# Fitting a minibinder to a DUF4365 domain-containing protein

How can a small protein cover greasy side chains when charged ones lie among them? Burying hydrocarbon is favorable, but taking water away from a charge is costly unless a polar partner replaces it. This site on a DUF4365 domain-containing protein from Pseudomonadota posed that problem, mixing leucines, prolines and phenylalanines with acidic and basic residues.

Target sequence: MSKTTKQMLGELGEKLVVKRCRCPKCKRERTLRLLPKNFKCADVVCDFCGYLAQVKTSSVSDITVPPKKLISAAWKPQEERMKAGIYFPLFLVLVNDRAKAVYYLSADLQSPEMFIKRKPLSSTARRAGWLGFYYDLEAVEEALVRLI

The starting minibinder had 71 residues and four helices: MSREERVYELFKEMAKGFRIFRRLLREFSREEIRRVIAPPLEFARRIGGLTDEDVVDLLIVALLEKYQRRQ

Co-folded model of the target and the binder:
């Protein structure tokens, strides 16, 4: 199966986080591991302390300026997790032709208001969880911390 | 086999690749894990469209939370 440009970008960001970042909780080096591709809740785990995180990668013109929105899929599972009070820390990887940066948003700085359901483009319903959403990164701009 | 049993077997298989998940298997008894699986199974029933693997993902989150509290 051939990879799309989006898939390759996501893999680049995930590998960068695993290679370059310490676990944000226990601070140990070289403990972050990629979870299987079909793991829906998180992308990486600290193999020492069990800390889970998501990795999102965006191609941007200026890696010092985080985007205002971050598109994601699977709204229904995201909604159910938020109802249970479950948030995952986020590694936000920004890349372009010249540079890469990794930003971090801790789980305790996230809230339901930052996750906005996207309206479907047609009246034909998709399966539960097929509808997308976005992170409102502008709302948490002050909470993002650059790690790389 | 029941869905609970399938979820447990999938977790064991996944744990072969991760030290932290093998530690969860040592830290928690089979009975404790069975009890932790129950809420994720109920979420899967309500939401629909979730696979056994999705339920394993929710199990892992719940077990890690319990593990963290014991530390």
């Amino acid at each position: 199966m051939s990879k799309t440009t989006k898939q390759m970008l996501g893999e680049l960001g995930e590998k960068l986080v695993v290679k370059r970042c310490r676990c944000p909780k226990c601070k140990r080096e070289r403990t972050l591991r990629l979870l299987p591709k079909n793991f829906k809740c998180a992308d990486v785990v600290c193999d020492f302390c069990g800390y889970l995180a998501q990795v999102k990668t965006s191609s941007v013109s200026d890696i010092t300026v985080p985007p205002k929105k971050l598109i994601s899929a699977a709204w229904k599972p995201q909604e159910e997790r938020m109802k249970a009070g479950i948030y995952f820390p986020l590694f936000l990887v920004l890349v372009n032709d010249r540079a890469k940066a990794v930003y971090y948003l801790s789980a305790d700085l996230q809230s339901p208001e930052m996750f906005i359901k996207r309206k479907p483009l047609s009246s034909t319903a998709r399966r539960a969880g097929w509808l997308g959403f976005y992170y409102d990164l502008e709302a948490v701009e002050e909470a993002l911390v650059r790690l790389i | 086999m029941s869905r609970e049993e399938r979820v447990y077997e999938l977790f064991k298989e996944m744990a072969k690749g991760f030290r932290i998940f093998r530690r969860l298997l040592r830290e928690f008894s089979r009975e404790e894990i069975r009890r932790v699986i129950a809420p994720p199974l109920e979420f899967a029933r309500r939401i629909g469209g979730l696979t056994d693997e999705d339920v394993v993902d929710l199990l892992i989150v719940a077990l890690l939370e319990k593990y963290q509290r014991r530390q």

All structures and binding effects described here were predicted by computation, and none was measured in an experiment. Each round altered the best design so far, called the parent sequence, and was compared with it.

## Round 1: L58F

Predicted binding after L58F was far weaker. Binder Leu58, in helix 4, had no consistent target contact, yet the phenylalanine variant could not be placed reliably on the target. No lost leucine contact explained this, although a rigid ring may have been hard to accommodate. Leucine stayed.

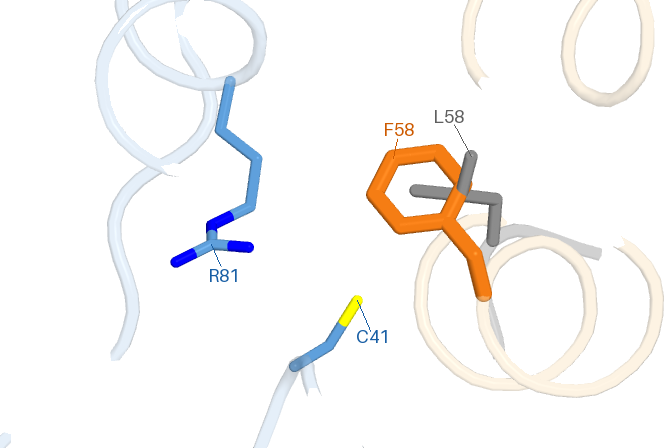
L58F laid onto the earlier pose, with the old side chain gray, the new one orange, and target Cys41 and Arg81 blue. These views use one predicted model apiece and draw its polar contacts as dashes; only those that persist from model to model count as bonds in the text.

## Round 2: Q68H

For Q68H, the result was a large gain in computed binding over the parent sequence. In helix 4, binder Gln68 had hydrogen-bonded to target Lys25 and the backbone of Cys49. Histidine kept the Lys25 bond and traded the other for contact with target Gly50, while binder Glu65 reached target Ile86. A flat, polar ring plausibly suited the exposed backbone at a glycine. Q68H was carried forward.

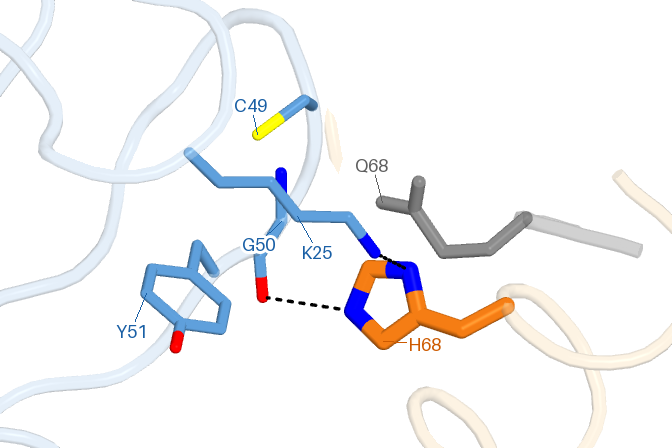
Q68H beside target Lys25, Cys49, Gly50 and Tyr51.

## Round 3: L64F

L64F was predicted to leave the binder far less able to bind. Binder Leu64, one turn from His68, had nestled against target Gly50 and Leu52. With phenylalanine, no dependable complex emerged, suggesting that the space could not take a larger, flatter side chain. The substitution was dropped.

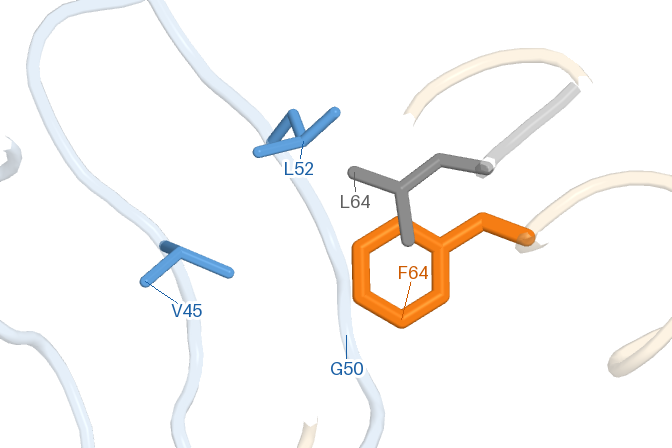
L64F beside target Val45, Gly50 and Leu52.

## Round 4: R46N+D57Y

R46N+D57Y was expected to lower affinity greatly. In helix 3, Asn46 lost the arginine's faint contact with target Glu80. In helix 4, Asp57 had touched target Phe39 and hydrogen-bonded to the Lys40 backbone, whereas tyrosine met target Cys41, Leu52, Ile86 and Phe88.

The binder shifted, and its Asp54 lost a salt bridge to target Lys40. New hydrophobic contacts apparently failed to repay the disruption, though neither substitution was tested alone. Both were discarded.

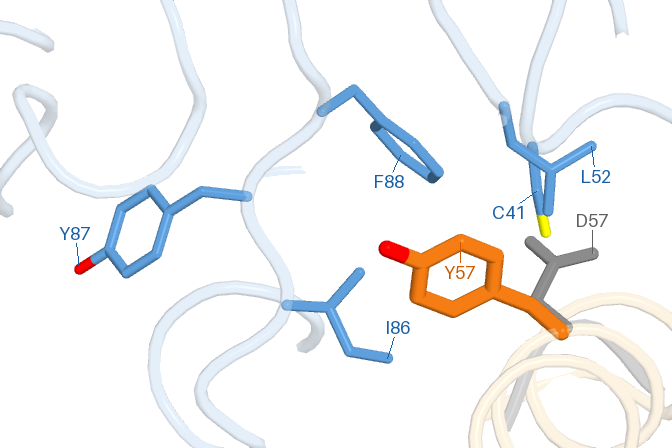
D57Y near target Cys41, Leu52, Ile86 and Phe88, with the old binder laid onto the new pose.

## Round 5: L64N

Modelled binding after L64N was much weaker. Asparagine is close to leucine in size but polar, and the variant had no trustworthy placement. Together with L64F, this suggested that the patch at target Gly50 and Leu52 required both suitable shape and hydrophobic character. Leu64 remained.

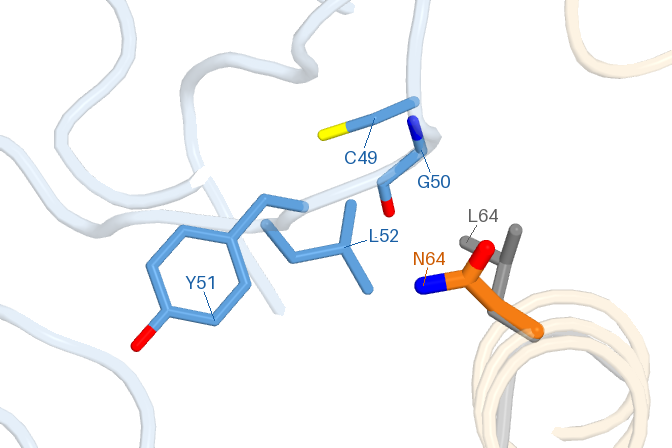
L64N laid onto the earlier pose, near target Gly50, Tyr51 and Leu52.

## Round 6: I47M

The I47M variant came out roughly level with the parent sequence in predicted binding. In binder helix 3, isoleucine and methionine alike only grazed target Lys76, so the longer, more flexible chain found nothing further to grip. The parent sequence was retained.

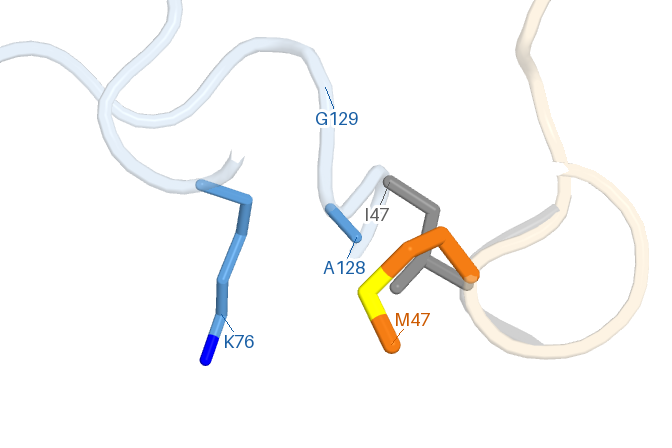
I47M beside target Lys76, Ala128 and Gly129.

## Round 7: F43L+D54T

F43L+D54T was predicted to leave the binder much less able to bind. Binder position 43, in helix 3, moved from target Glu80 to Ala84. Position 54, in helix 4, exchanged its salt bridge with target Lys40 for a hydrogen bond to Glu80, and binder Asp57 lost its bond to the Lys40 backbone. As in round 4, releasing Lys40 may have been costly, but the two substitutions could not be separated. Neither was kept.

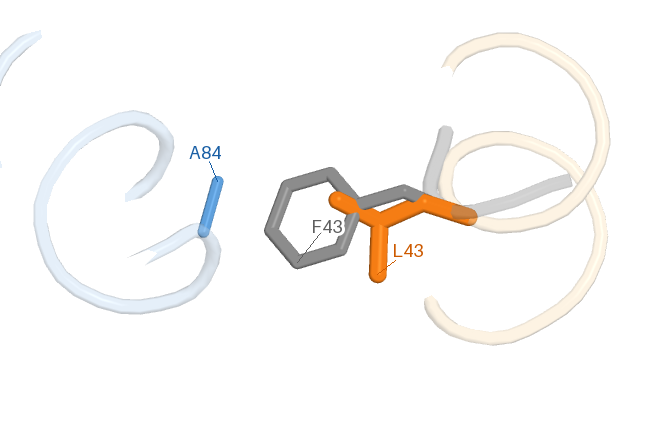
F43L near target Ala84, with the old binder laid onto the new pose.

## Round 8: L58M+Y67T

L58M+Y67T was expected to lower affinity. In helix 4, binder Leu58 had brushed target Cys41 and Tyr67 had brushed target Cys49, and neither replacement held a lasting contact. Binder Val61 also switched from target Cys41 to Ile86. These small changes did not clearly explain the loss, and the pair was set aside.

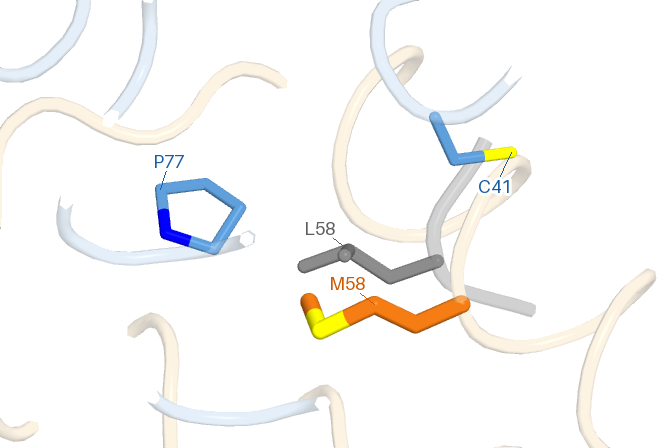
L58M beside target Cys41 and Pro77.

## Round 9: F18N

Computed binding after F18N was far weaker. Binder Phe18, in the loop between helices 1 and 2, had lain against target Arg33, Leu34, Leu35, Pro36 and Val45. A small amide presumably could not cover this largely nonpolar surface, and no convincing complex was found. Phenylalanine stayed.

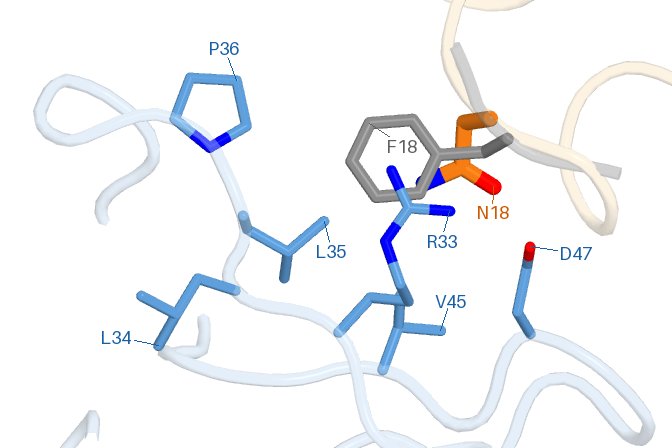
F18N laid onto the earlier pose, near target Arg33, Leu35, Pro36 and Val45.

## Round 10: F18Y+I20W

For F18Y+I20W, the result was a large loss of predicted binding. Tyrosine added a hydroxyl to the ring lying against target Leu35 and Pro36. Tryptophan enlarged binder Ile20, in helix 2, which had fitted against target Asp47, Cys49 and Gly50 while its backbone hydrogen-bonded to Asp47. Either could have crowded the interface, but the variant's placement was too uncertain to tell. Both were dropped.

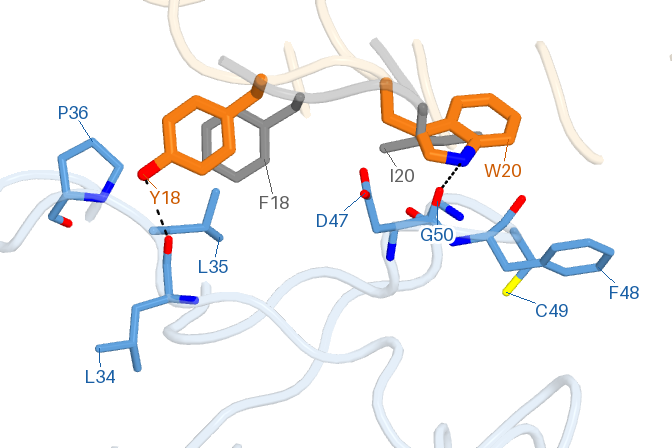
F18Y+I20W beside target Leu35, Pro36, Asp47, Cys49 and Gly50.

## Round 11: I20H

I20H was predicted to leave the binder far less able to bind. No reliable arrangement replaced the isoleucine's fit against target Asp47, Cys49 and Gly50, so position 20 was sensitive on its own. Both replacements tried there carried rings, suggesting a preference for a compact aliphatic group. Ile20 remained.

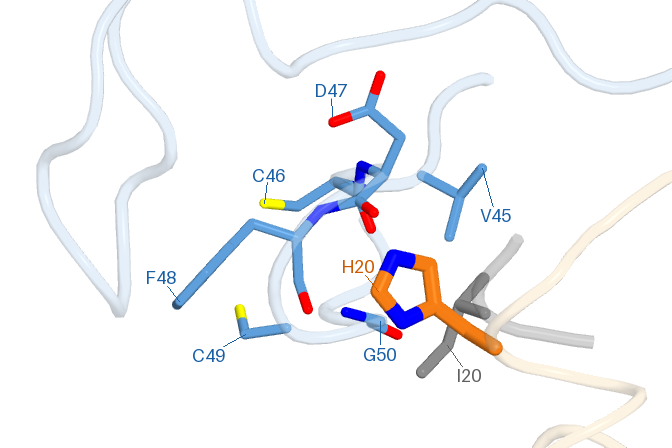
I20H beside target Asp47, Phe48, Cys49 and Gly50.

## Round 12: I47V+L58E

I47V+L58E was expected to raise affinity. Where binder Ile47 had only skimmed target Lys76, the smaller valine settled against Lys76, Pro77 and Glu80. Binder Glu58 replaced a marginal contact with target Cys41 by a salt bridge to Arg81. Binder Phe43 and Arg46 also gained packing against target Arg81 and Glu80, respectively.

A complementary charge and a trimmed side chain may together have seated the binder more closely on this target helix, though neither could be credited alone. Both were carried forward.

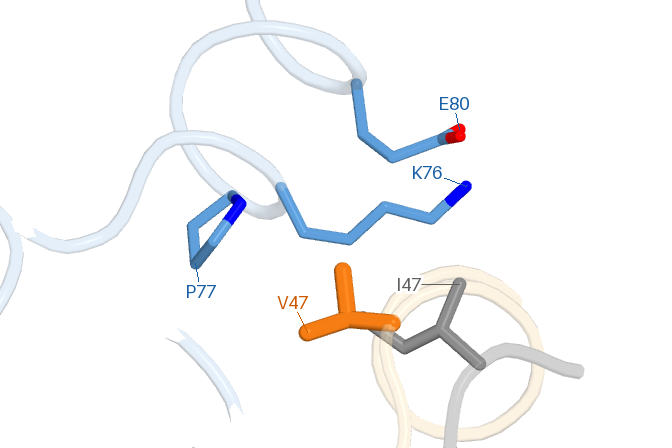
I47V near target Lys76, Pro77 and Glu80, with the old binder laid onto the new pose.

## Round 13: R19T+F43S

Predicted binding after R19T+F43S was weaker. In helix 2, binder Thr19 kept the backbone hydrogen bond to target Asp47 and added another bond to it. Ser43, however, lost the ring's contacts with target Pro77, Glu80 and Arg81, and binder Arg46 lost its salt bridge to Glu80. Loosening at the target helix seemed the likelier cause, but it was not isolated. The pair was rejected.

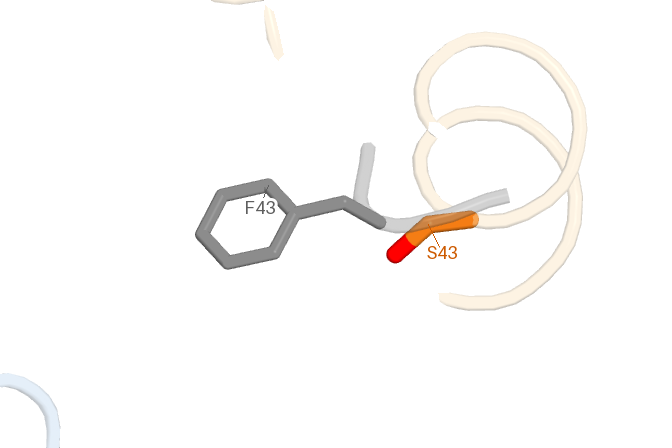
F43S, with the old binder laid onto the new pose.

## Round 14: F18Q+Y67E

The F18Q+Y67E variant showed a large loss in computed binding relative to the parent sequence. Glutamine put an amide where binder Phe18 had covered target Leu35, Pro36 and Val45, while glutamate replaced a tyrosine that scarcely reached target Cys49. The complex could not be modelled with confidence. Given F18N, losing the Phe18 ring may have sufficed. Neither substitution was kept.

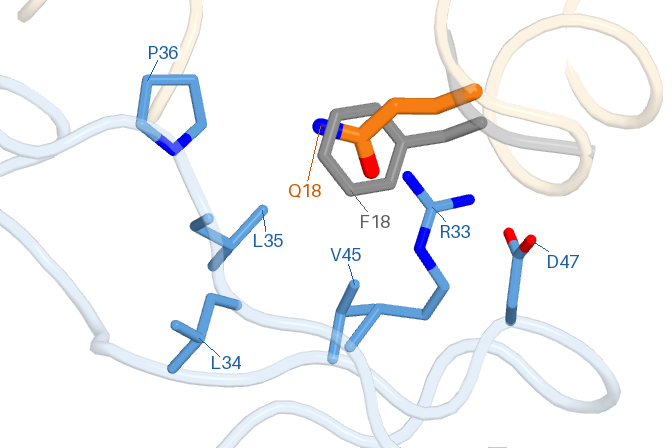
F18Q laid onto the earlier pose, near target Arg33, Leu35, Pro36 and Val45.

## Round 15: R19Q

R19Q was predicted to leave the binder much less able to bind, and no credible placement emerged. The contacts did not explain this: in the parent sequence, binder Arg19 bonded to target Asp47 through its backbone, which glutamine also has. Lost charge was an incomplete answer, since neutral threonine had preserved that bond in round 13. Arginine stayed.

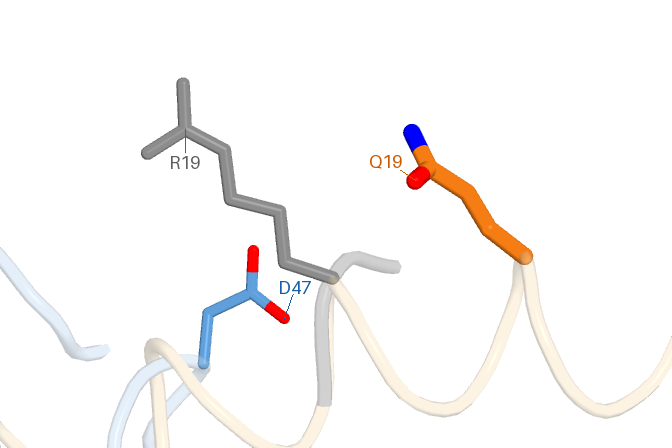
R19Q laid onto the earlier pose, near target Asp47.

## Round 16: E53L

E53L was expected to leave affinity essentially intact. Binder position 53, in helix 4, traded a glancing contact with target Asn38 for one with Phe39. Elsewhere, binder Phe43 moved from target Glu80 and Arg81 to Trp75 and Lys76, binder Leu50 reached Trp75, and binder Phe18 lost target Pro36. Gains and losses apparently balanced, and the parent sequence stood.

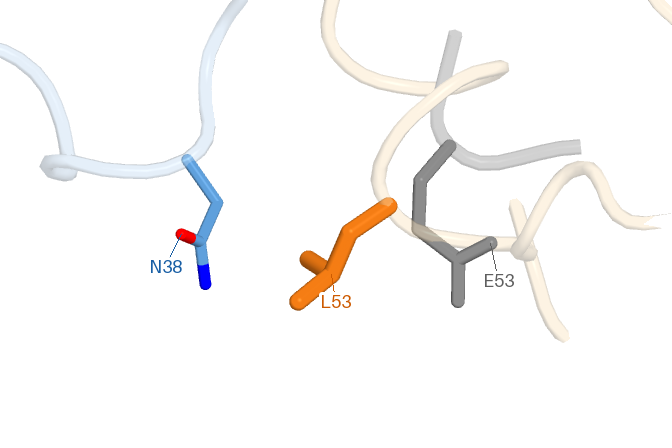
E53L beside target Asn38.

## Round 17: F18V+H68L

Modelled binding after F18V+H68L was far weaker, with no dependable complex. Valine, although hydrophobic, offered less surface than binder Phe18 had spread over target Arg33, Leu35, Pro36 and Val45. Leucine's side chain could not reproduce the hydrogen bond from binder His68 to target Lys25. Either loss might have been responsible, and both substitutions were discarded.

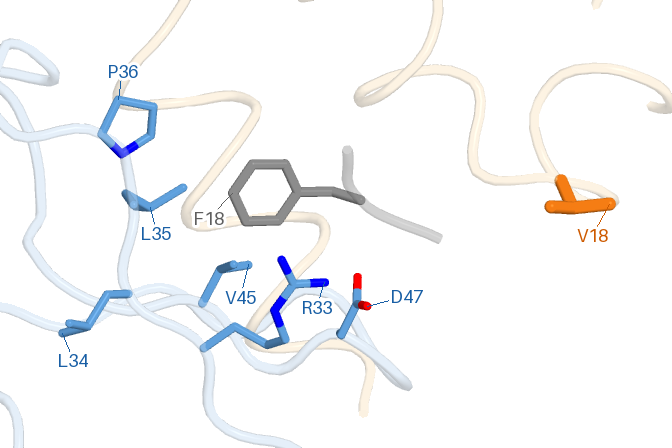
F18V laid onto the earlier pose, near target Arg33, Leu35, Pro36 and Val45.

## The resulting design

The best design overall was I47V+L58E+Q68H, which had a confidently modelled interface and was predicted to bind far better than the start.

Final sequence: MSREERVYELFKEMAKGFRIFRRLLREFSREEIRRVIAPPLEFARRVGGLTDEDVVDELIVALLEKYHRRQ

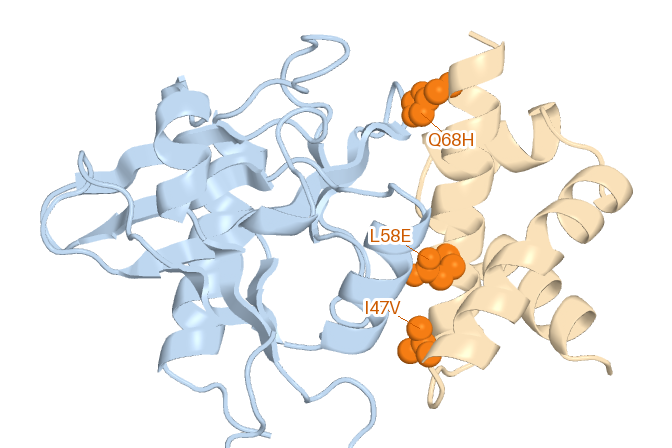
The whole final complex, with the target pale blue, the binder pale orange, and the side chains from I47V+L58E+Q68H as orange spheres.

## What this target wants from a binder

The predictions favored closely fitted hydrophobic side chains: binder Phe18 across target Leu35, Pro36 and Val45, binder Ile20 against target Cys49 and Gly50, and binder Leu64 against target Gly50 and Leu52. Hydrogen bonds from the binder backbone to target Arg33 and Asp47 accompanied them, and binder Arg19 was best retained, for unclear reasons.

Around these, the favored design gave target charges polar partners: binder His68 for Lys25, Asp54 for Lys40, Arg46 for Glu80 and Glu58 for Arg81, with binder Asp57 holding the Lys40 backbone. Aromatic Phe43 and small, branched Val47 of the binder covered the target helix near Pro77. Support for Val47 and Glu58 applied to them as a pair.

The predictions argued against small or polar replacements for Phe18, rings at binder positions 20, 58 and 64, and a polar amide at 64. They also disfavored combinations that gave up the bonds to target Lys40, even when new hydrophobic contacts appeared in exchange.